# Mutating a minibinder against a Paenibacillus DinB family protein

The target was a DinB family protein from Paenibacillus.

Target sequence: MTNGTAKMKEQLFEEFELGMRTAWRLIGRIRPEQWSYRPADNMRTLQELVHHIASLPEVDVMIAKEATEDEVRAAEKTYARLDCDAEALTAAMGRGFEGLKQHYGAMSDEEFLHRATTPYYVNHPTLQSRWLLETVTHLFHHRSQLFQYVKALGHDVTMMDLYVL

Starting binder sequence: SSLSISDDDDDDEDEGFEAFVELMKELKEKAISNFDDDDAAEEKDSLLEELLELWLEFVDSGDDNFLEALEAFAESEAYQKFMS

The predicted pose of the binder on its target:
């Protein structure tokens, strides 16, 4: 019975979906004039943060598959061209998430647990299971940043908005 | 297939998974309750990462100490501080 690995994948997909759908709700609060908000000179604008979040599931799979830096940059540009279109950005993120589920869901247990791939930015192989785990935690990290941006802009958001759909 | 046949080994594995799911639920519920603290999400995410790493080690190794590891996590200073 291969129950343990399948349960882990399913749980990680559910955690990602929670993070994604709560991020979508936060993104939906952004008013047109707020997309250019930059909390500090050395921080992303809200627009740049949302673009990073929206591209995250697609880009993280590309990196796990050993995409080159040029390929990753090209993919990021497709999200940047969506500008401040929250609906288009969240729809694009959803498609990236479906691709993420297809990629990891089609893996055998052996491949998921033991195949390592190396990202373009560091010469250190990373297991496929570690890539999926880190994709979830990276989304949660940036969702926390998004929450702070939206709250700083005066929106009435609470911890409920991060954990209750 | 028949769901009428179960043995104690399957129940022990399910017990560890059920404990893991309950800990995840407790972390989320605590983060939701009474939190005006903007740092609560990051603290909860750090604890969730630790919990997910324990689960990955269990799935990878097949070791039967998962429930003990979960009990140690639940007794850790970081978890207890967050839950208090």
């Amino acid at each position: 019975m291969t129950n343990g690995t399948a349960k882990m994948k399913e749980q990680l997909f559910e955690e990602f979906e929670l993070g994604m759908r709560t991020a979508w709700r936060l993104i939906g609060r952004i008013r047109p004039e707020q997309w250019s908000y930059r909390p500090a000179d050395n921080m992303r604008t809200l627009q740049e943060l949302v673009h990073h979040i929206a591209s995250l599931p697609e880009v993280d799979v590309m990196i796990a598959k050993e995409a080159t830096e040029d390929e990753v940059r090209a993919a990021e540009k497709t999200y940047a061209r969506l500008d401040c279109d929250a609906e288009a950005l969240t729809a694009a993120m959803g498609r990236g998430f479906e691709g993420l589920k297809q990629h990891y869901g089609a893996m055998s247990d052996e491949e998921f647990l033991h195949r390592a791939t190396t990202p373009y930015y560091v010469n250190h192989p990373t297991l496929q299971s570690r890539w999926l785990l880190e994709t979830v935690t990276h989304l949660f990290h940036h969702r926390s940043q998004l929450f702070q941006y939206v709250k700083a802009l005066g929106h009435d958001v609470t911890m409920m908005d991060l954990y209750v759909l | 297939s028949s769901l009428s046949i179960s043995d104690d080994d399957d129940d022990d594995e399910d017990e560890g998974f059920e404990a893991f799911v309950e800990l995840m639920k407790e972390l989320k519920e605590k983060a939701i309750s009474n939190f005006d603290d903007d740092d609560a999400a990051e603290e909860k995410d750090s604890l969730l990462e630790e919990l997910l790493e324990l689960w990955l080690e269990f799935v990878d190794s097949g070791d039967d100490n998962f429930l003990e590891a979960l009990e140690a996590f639940a007794e850790s200073e970081a978890y207890q501080k967050f839950m208090s």

All structures and binding outcomes described here were computed, and none was tested by experiment.

## F35E

When it came to F35E, predicted binding stayed about where it was. Binder residue F35 lay in a loop and only grazed target M159, as did the glutamate that replaced it. So marginal a contact apparently gave the aromatic ring little to contribute. The starting design remained the baseline, the best design so far, on which each new variant was built.

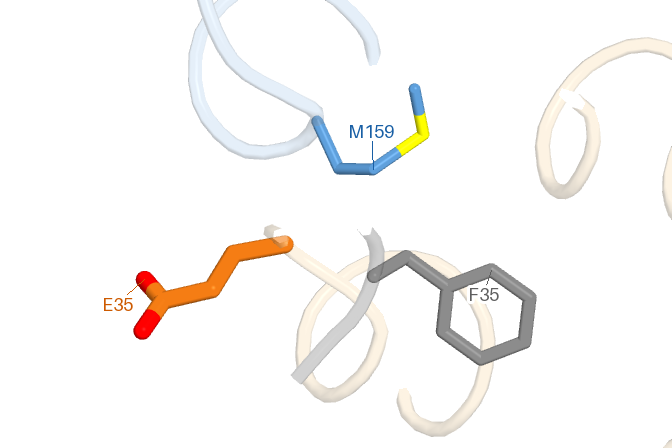
F35E beside target M159, with the old side chain in gray, the new one in orange and target residues in blue. Only one of the repeated predictions is pictured each time, with dashes for its possible hydrogen bonds; the text follows the consensus of the predictions, so the two can differ.

## D37E and D60E

With D37E and D60E applied, binding was predicted to be maintained. Both mutations lengthened an acidic side chain without altering its charge. Binder loop residue 37 brushed target M159 before and after. In the binder's second helix, D60 had skirted target L113 and H114, while E60 skirted L113, L127, S129 and R130. The extra reach produced no firm contact, and neither mutation was kept.

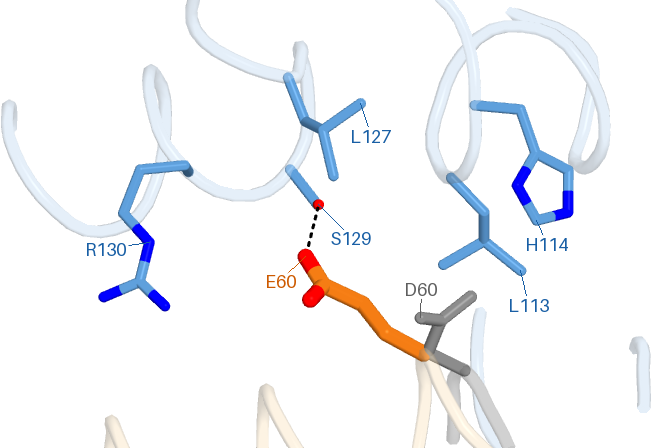
D60E with target L113, H114, L127, S129 and R130.

## M24L and L56A

The binder was changed by M24L and L56A, and what followed was an impairment of predicted binding. M24, in the binder's first helix, had rested against target Q11 and E15, and L56, in the second, against target M8 and S129. The variant could not be placed reliably on the target. Trimming leucine to alanine plausibly removed useful hydrophobic packing, but the branched leucine at 24 may also have fitted poorly. Both were discarded.

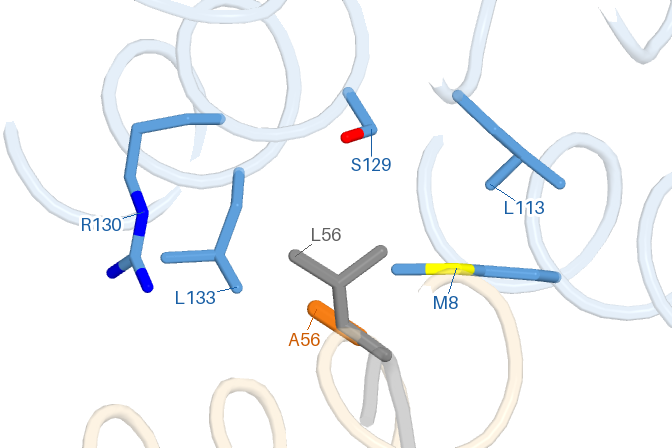
L56A laid onto the earlier design's pose, with target M8, L113, S129, R130 and L133.

## K28R

After K28R, the modelled complex was about as strong as before. K28, in the binder's first helix, had formed a salt bridge with target E15. Arginine instead lay against target Y163 and hydrogen-bonded to its backbone. One set of interactions seems to have compensated for the other, and the baseline kept its lysine.

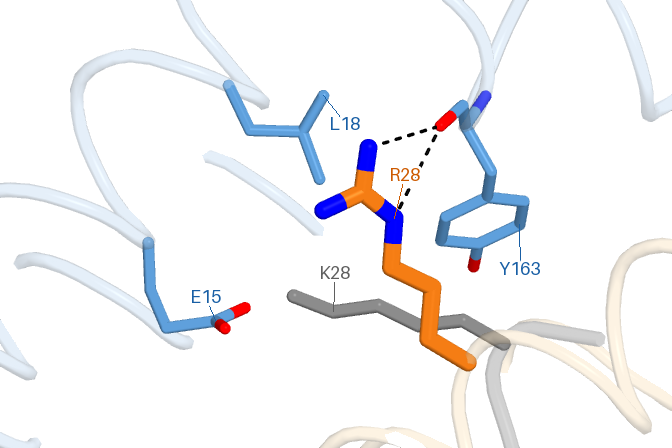
K28R with target E15, L18 and Y163.

## F17D and W55E

For F17D and W55E, the model expected binding to fall. F17, in the binder's first helix, had leaned on target K7, while W55, in the second, had covered target K7, M8 and Q11. With acids in place of both rings, no dependable binding arrangement emerged. The nearby lysine might seem to invite a negative charge, but the lost nonpolar surface probably mattered more. The pair was dropped, its separate effects unresolved.

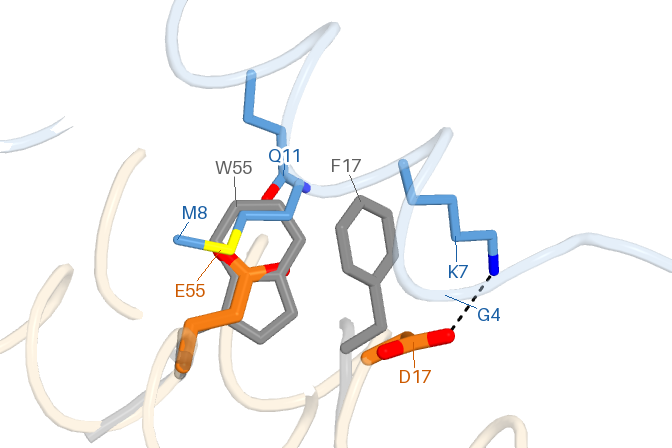
W55E and F17D with target G4, K7, M8 and Q11.

## L48M

When it came to L48M, predicted binding hardly moved. L48, in the binder's second helix, had packed against target F140, whereas the more flexible methionine found no lasting partner. Binder V59 also lost contact with target L113. The contacts did not explain why these losses cost so little. Leucine was retained.

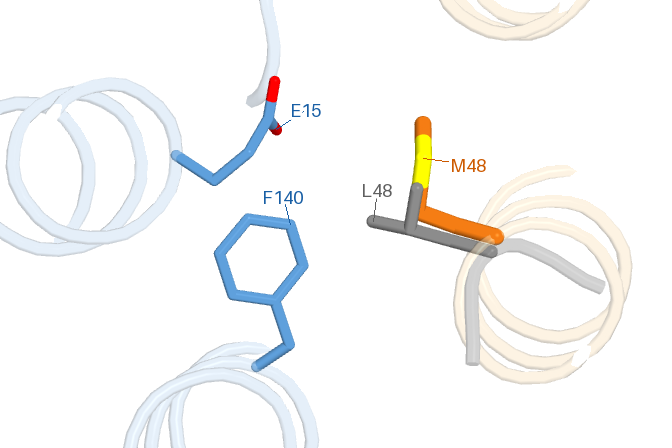
L48M with target E15 and F140.

## E53L

With E53L applied, expected binding was essentially unchanged. E53, in the binder's second helix, had both lain against target R130 and formed a salt bridge with it. Leucine gave up the charge pairing but packed on R130 and target L133. Nonpolar contact apparently made up for the ionic one, and the mutation was not adopted.

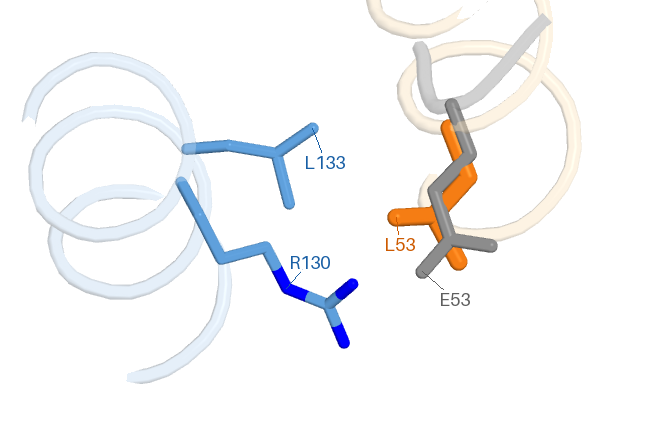
E53L with target R130 and L133.

## K28P

The binder was changed by K28P, and predicted binding suffered. The variant had no well-defined position on the target. Proline could not form the lysine's salt bridge to target E15, but arginine had already given that up without penalty. A likelier cause was distortion of the binder's first helix, since proline lacks the backbone amide hydrogen that a helix needs. The baseline stood.

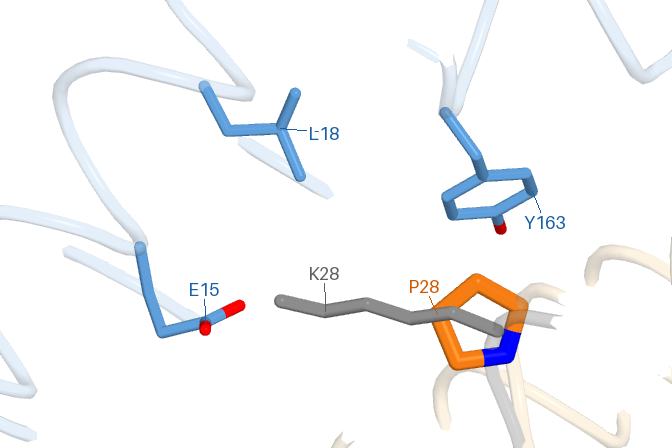
K28P laid onto the earlier design's pose, with target E15, L18 and Y163.

## A40I

Owing to A40I, the complex was predicted to weaken. A40, near the start of the binder's second helix, had sat against target M159, and the isoleucine variant yielded no trustworthy placement. A bulkier side chain, branched close to the backbone, may have crowded a spot that alanine already filled. Alanine stayed.

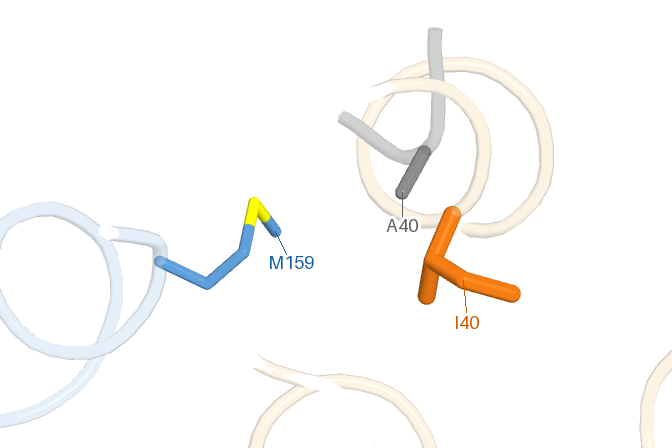
A40I beside target M159.

## D60V

For D60V, the model expected binding to rise. D60, in the binder's second helix, had made only glancing contact with target L113 and H114. Valine did much the same, also brushing target S129, while binder L56 gained packing on target R130. That gain had also appeared with F35E, without benefit, so the contacts offered no full explanation. Since glutamate at 60 had brought no improvement, removing a charge beside a partly nonpolar patch may have been what helped. D60V entered the baseline.

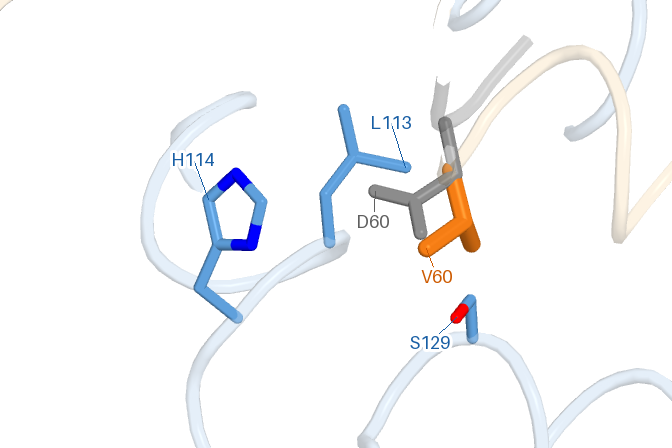
D60V with target L113, H114 and S129.

## D45G and L56E

When it came to D45G and L56E, predicted binding became far worse, and no credible complex was obtained. Both positions lay in the binder's second helix, where D45 had packed on target F140 and L56 on target M8, S129, R130 and L133. Glycine removed a side chain and may have loosened the helix, while glutamate brought a charge up to methionine and leucine. Either could have done the damage, although this was again a loss accompanying the replacement of L56. Neither was carried forward.

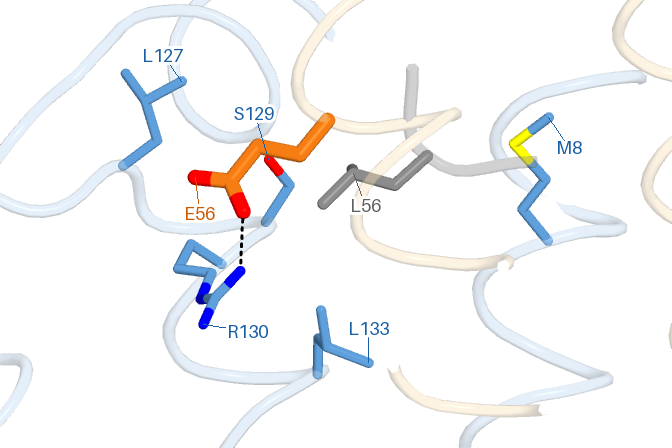
L56E with target M8, L127, S129, R130 and L133.

## A41D

With A41D applied, predicted binding was enhanced. A41, early in the binder's second helix, had packed only on target M159. Aspartate preserved that contact, reached target L162, formed a salt bridge with target R143 and hydrogen-bonded to target Y163. Binder K28 also settled against Y163. The short acid appeared to suit a site where polar partners had been out of alanine's reach, and it joined V60 in the baseline.

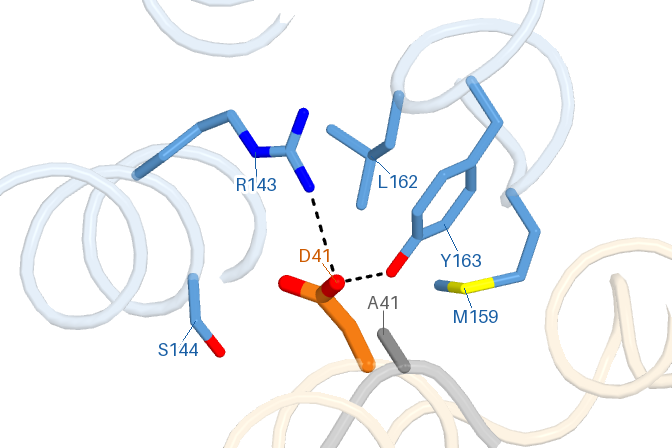
A41D with target R143, S144, M159, L162 and Y163.

## W55M

The binder was changed by W55M, and what followed was stronger predicted binding. In the binder's second helix, tryptophan had covered target K7, M8 and Q11. Methionine kept M8 and Q11 and exchanged K7 for the hydrophobic L12.

The binder's first helix shifted its contacts too: E13 packed on target N3 and hydrogen-bonded to the backbone of target G4, and F17 gained contact with G4. Binder M24 lost target Q11, and binder V59 lost target L113. A slimmer, flexible side chain that was still nonpolar may have let the helices seat better. The baseline took on M55.

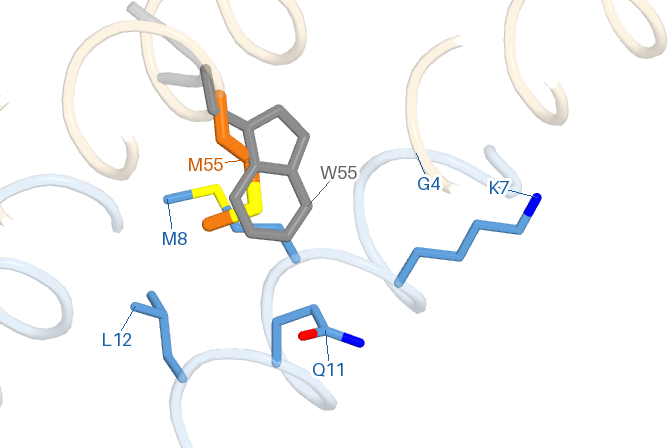
W55M with target G4, K7, M8, Q11 and L12.

## D41A

Owing to D41A, the modelled complex weakened. The return to alanine left binder residue 41 with target M159 alone, without the salt bridge to R143, the hydrogen bond to Y163 or the packing on L162. Among other shifts, the backbone of binder D38 lost a hydrogen bond to target Q148. The reversal supported the value of aspartate in a design that now carried M55, and D41 was kept.

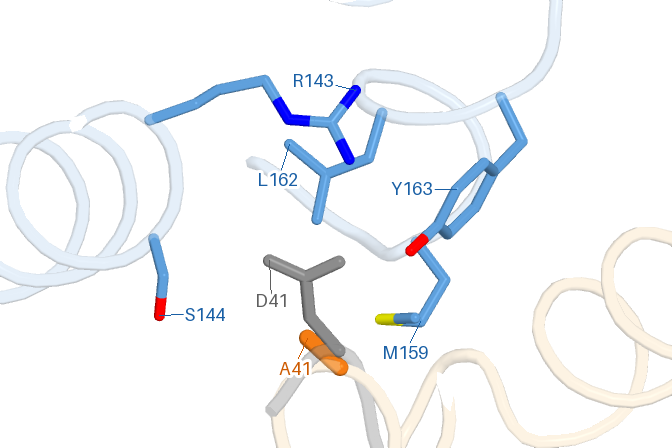
D41A with target R143, S144, M159, L162 and Y163.

## K44H and E49K

For K44H and E49K, the model expected binding to increase. Both lay in the binder's second helix. K44 had held a positive charge close to target R143. Histidine, usually neutral, removed that pairing, preserved the packing and hydrogen bond with target Y163, and added packing on target F140. At 49, lysine kept the glutamate's contact with target T137 and formed a salt bridge with target E134.

Both mutations plausibly improved the match of charges, though neither was tried alone. Meanwhile, binder D41 traded its polar links to R143 and Y163 for a hydrogen bond to target S144, so its salt bridge was apparently dispensable in this setting. The pair passed into the baseline.

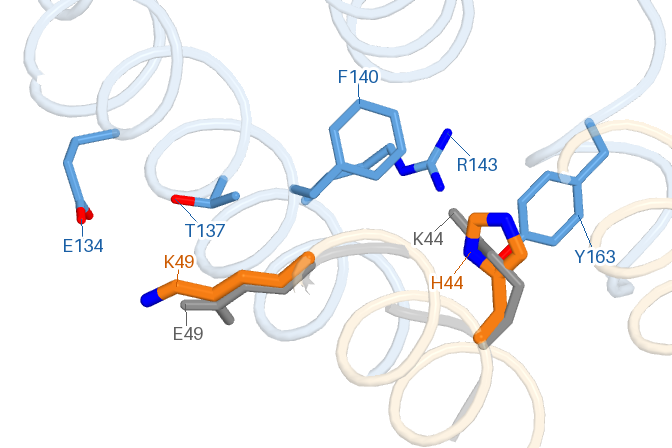
K44H and E49K with target E134, T137, F140, R143 and Y163.

## E42L

When it came to E42L, computed binding stayed about level. Residue 42, in the binder's second helix, only skimmed target S144, whether as glutamate or as leucine. The added hydrophobic surface seemingly had nothing to bury itself against, and the baseline was left alone.

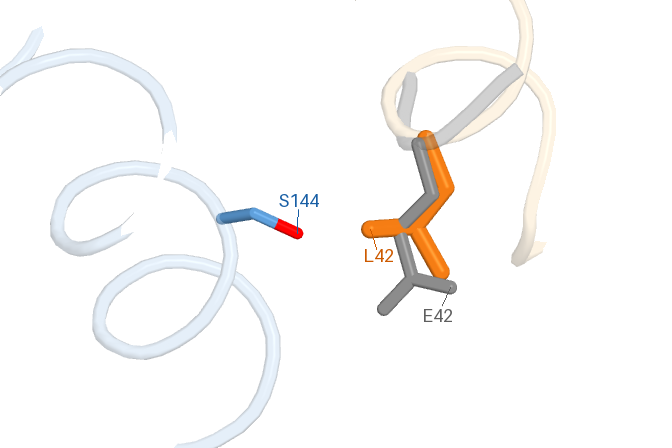
E42L beside target S144.

## D14S and K28L

With D14S and K28L applied, predicted binding was greatly reduced. Both mutations removed charges from the binder's first helix. D14 had formed a salt bridge with target K7, which serine scarcely reached. K28 had paired with target E15 and packed on target L18 and Y163, of which leucine kept only Y163.

Binder D38 also lost its backbone hydrogen bond to target Q148, and binder H44 its packing on target F140. New hydrogen bonds from binder D41 and D45 to Y163 evidently did not compensate. The lost salt bridges were a likely cause, but the harm could not be assigned to either mutation alone. The variant was set aside.

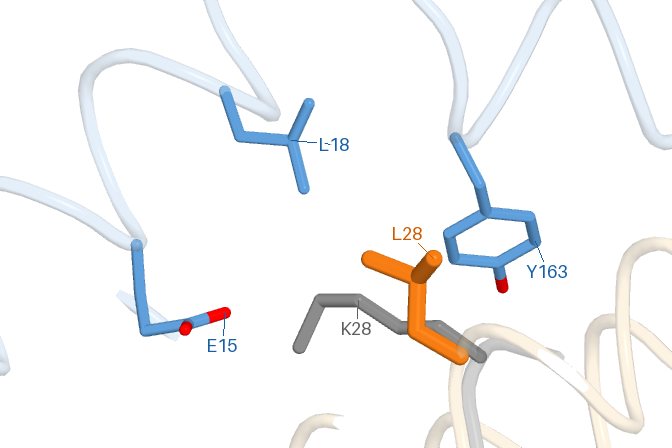
K28L with target E15, L18 and Y163.

## F20K

The binder was changed by F20K, and predicted binding fell sharply. F20, in the binder's first helix, had packed against target Q11, and the lysine variant found no convincing way to sit on the target. Replacing the ring with a flexible, charged chain may have cost interface packing or disturbed the binder's own core. Phenylalanine was retained.

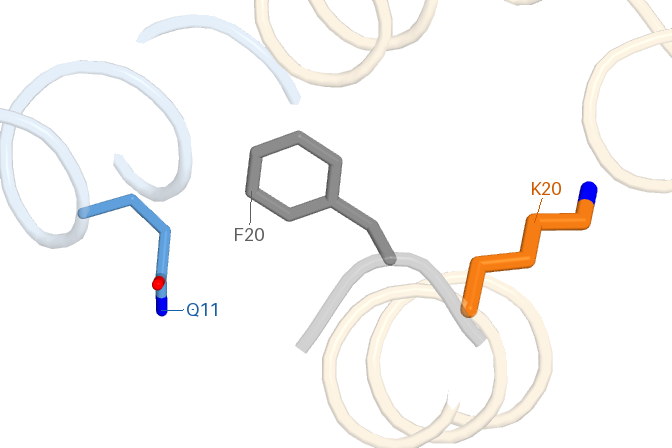
F20K laid onto the earlier design's pose, with target Q11.

## The final design and what the target favors

The best design carried A41D, K44H, E49K, W55M and D60V, all in the binder's second helix. Its interface was modelled with confidence, and its predicted binding was far better than that of the starting design.

Final binder sequence: SSLSISDDDDDDEDEGFEAFVELMKELKEKAISNFDDDDADEEHDSLLKELLELMLEFVVSGDDNFLEALEAFAESEAYQKFMS

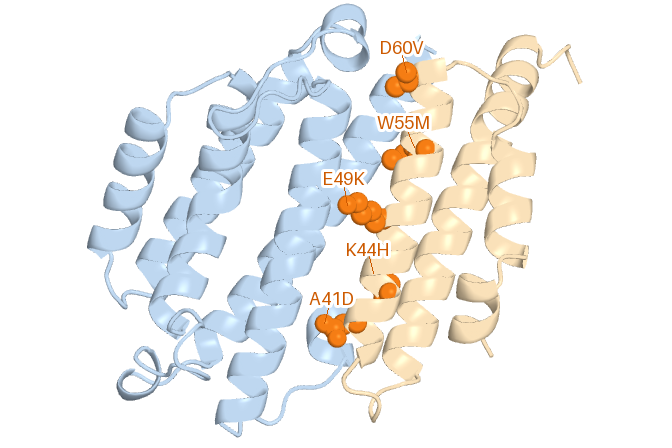
The final complex, with the target in pale blue, the binder in pale orange and the side chains that differ from the start as orange spheres.

The predictions favored nonpolar packing against the target's N-terminal helix and nearby L133, supplied by binder F17, F20, L52, M55, L56 and V59. Methionine was preferred to tryptophan at 55, and valine to aspartate at the peripheral position 60. At the other end of the site, binder A31, I32 and A40 met target Y163, M160 and M159, respectively. Here the predictions favored a small residue at 40, and aspartate at 41, within reach of target R143, S144 and Y163.

Matched charges were also favored: an acid at binder position 14 facing target K7, and a long basic side chain at 28 near target E15 and Y163. Histidine at 44, against target F140 and Y163, and lysine at 49, opposite target E134, were supported as a pair. Binder positions 35, 37, 42, 48 and 53 tolerated the substitutions tried.

The predictions argued against proline at binder position 28, isoleucine at 40 and lysine at 20. With less certainty, because the mutations came in pairs, they also argued against acids at 17, 55 and 56, alanine at 56, glycine at 45, and removing the charges at 14 and 28 together.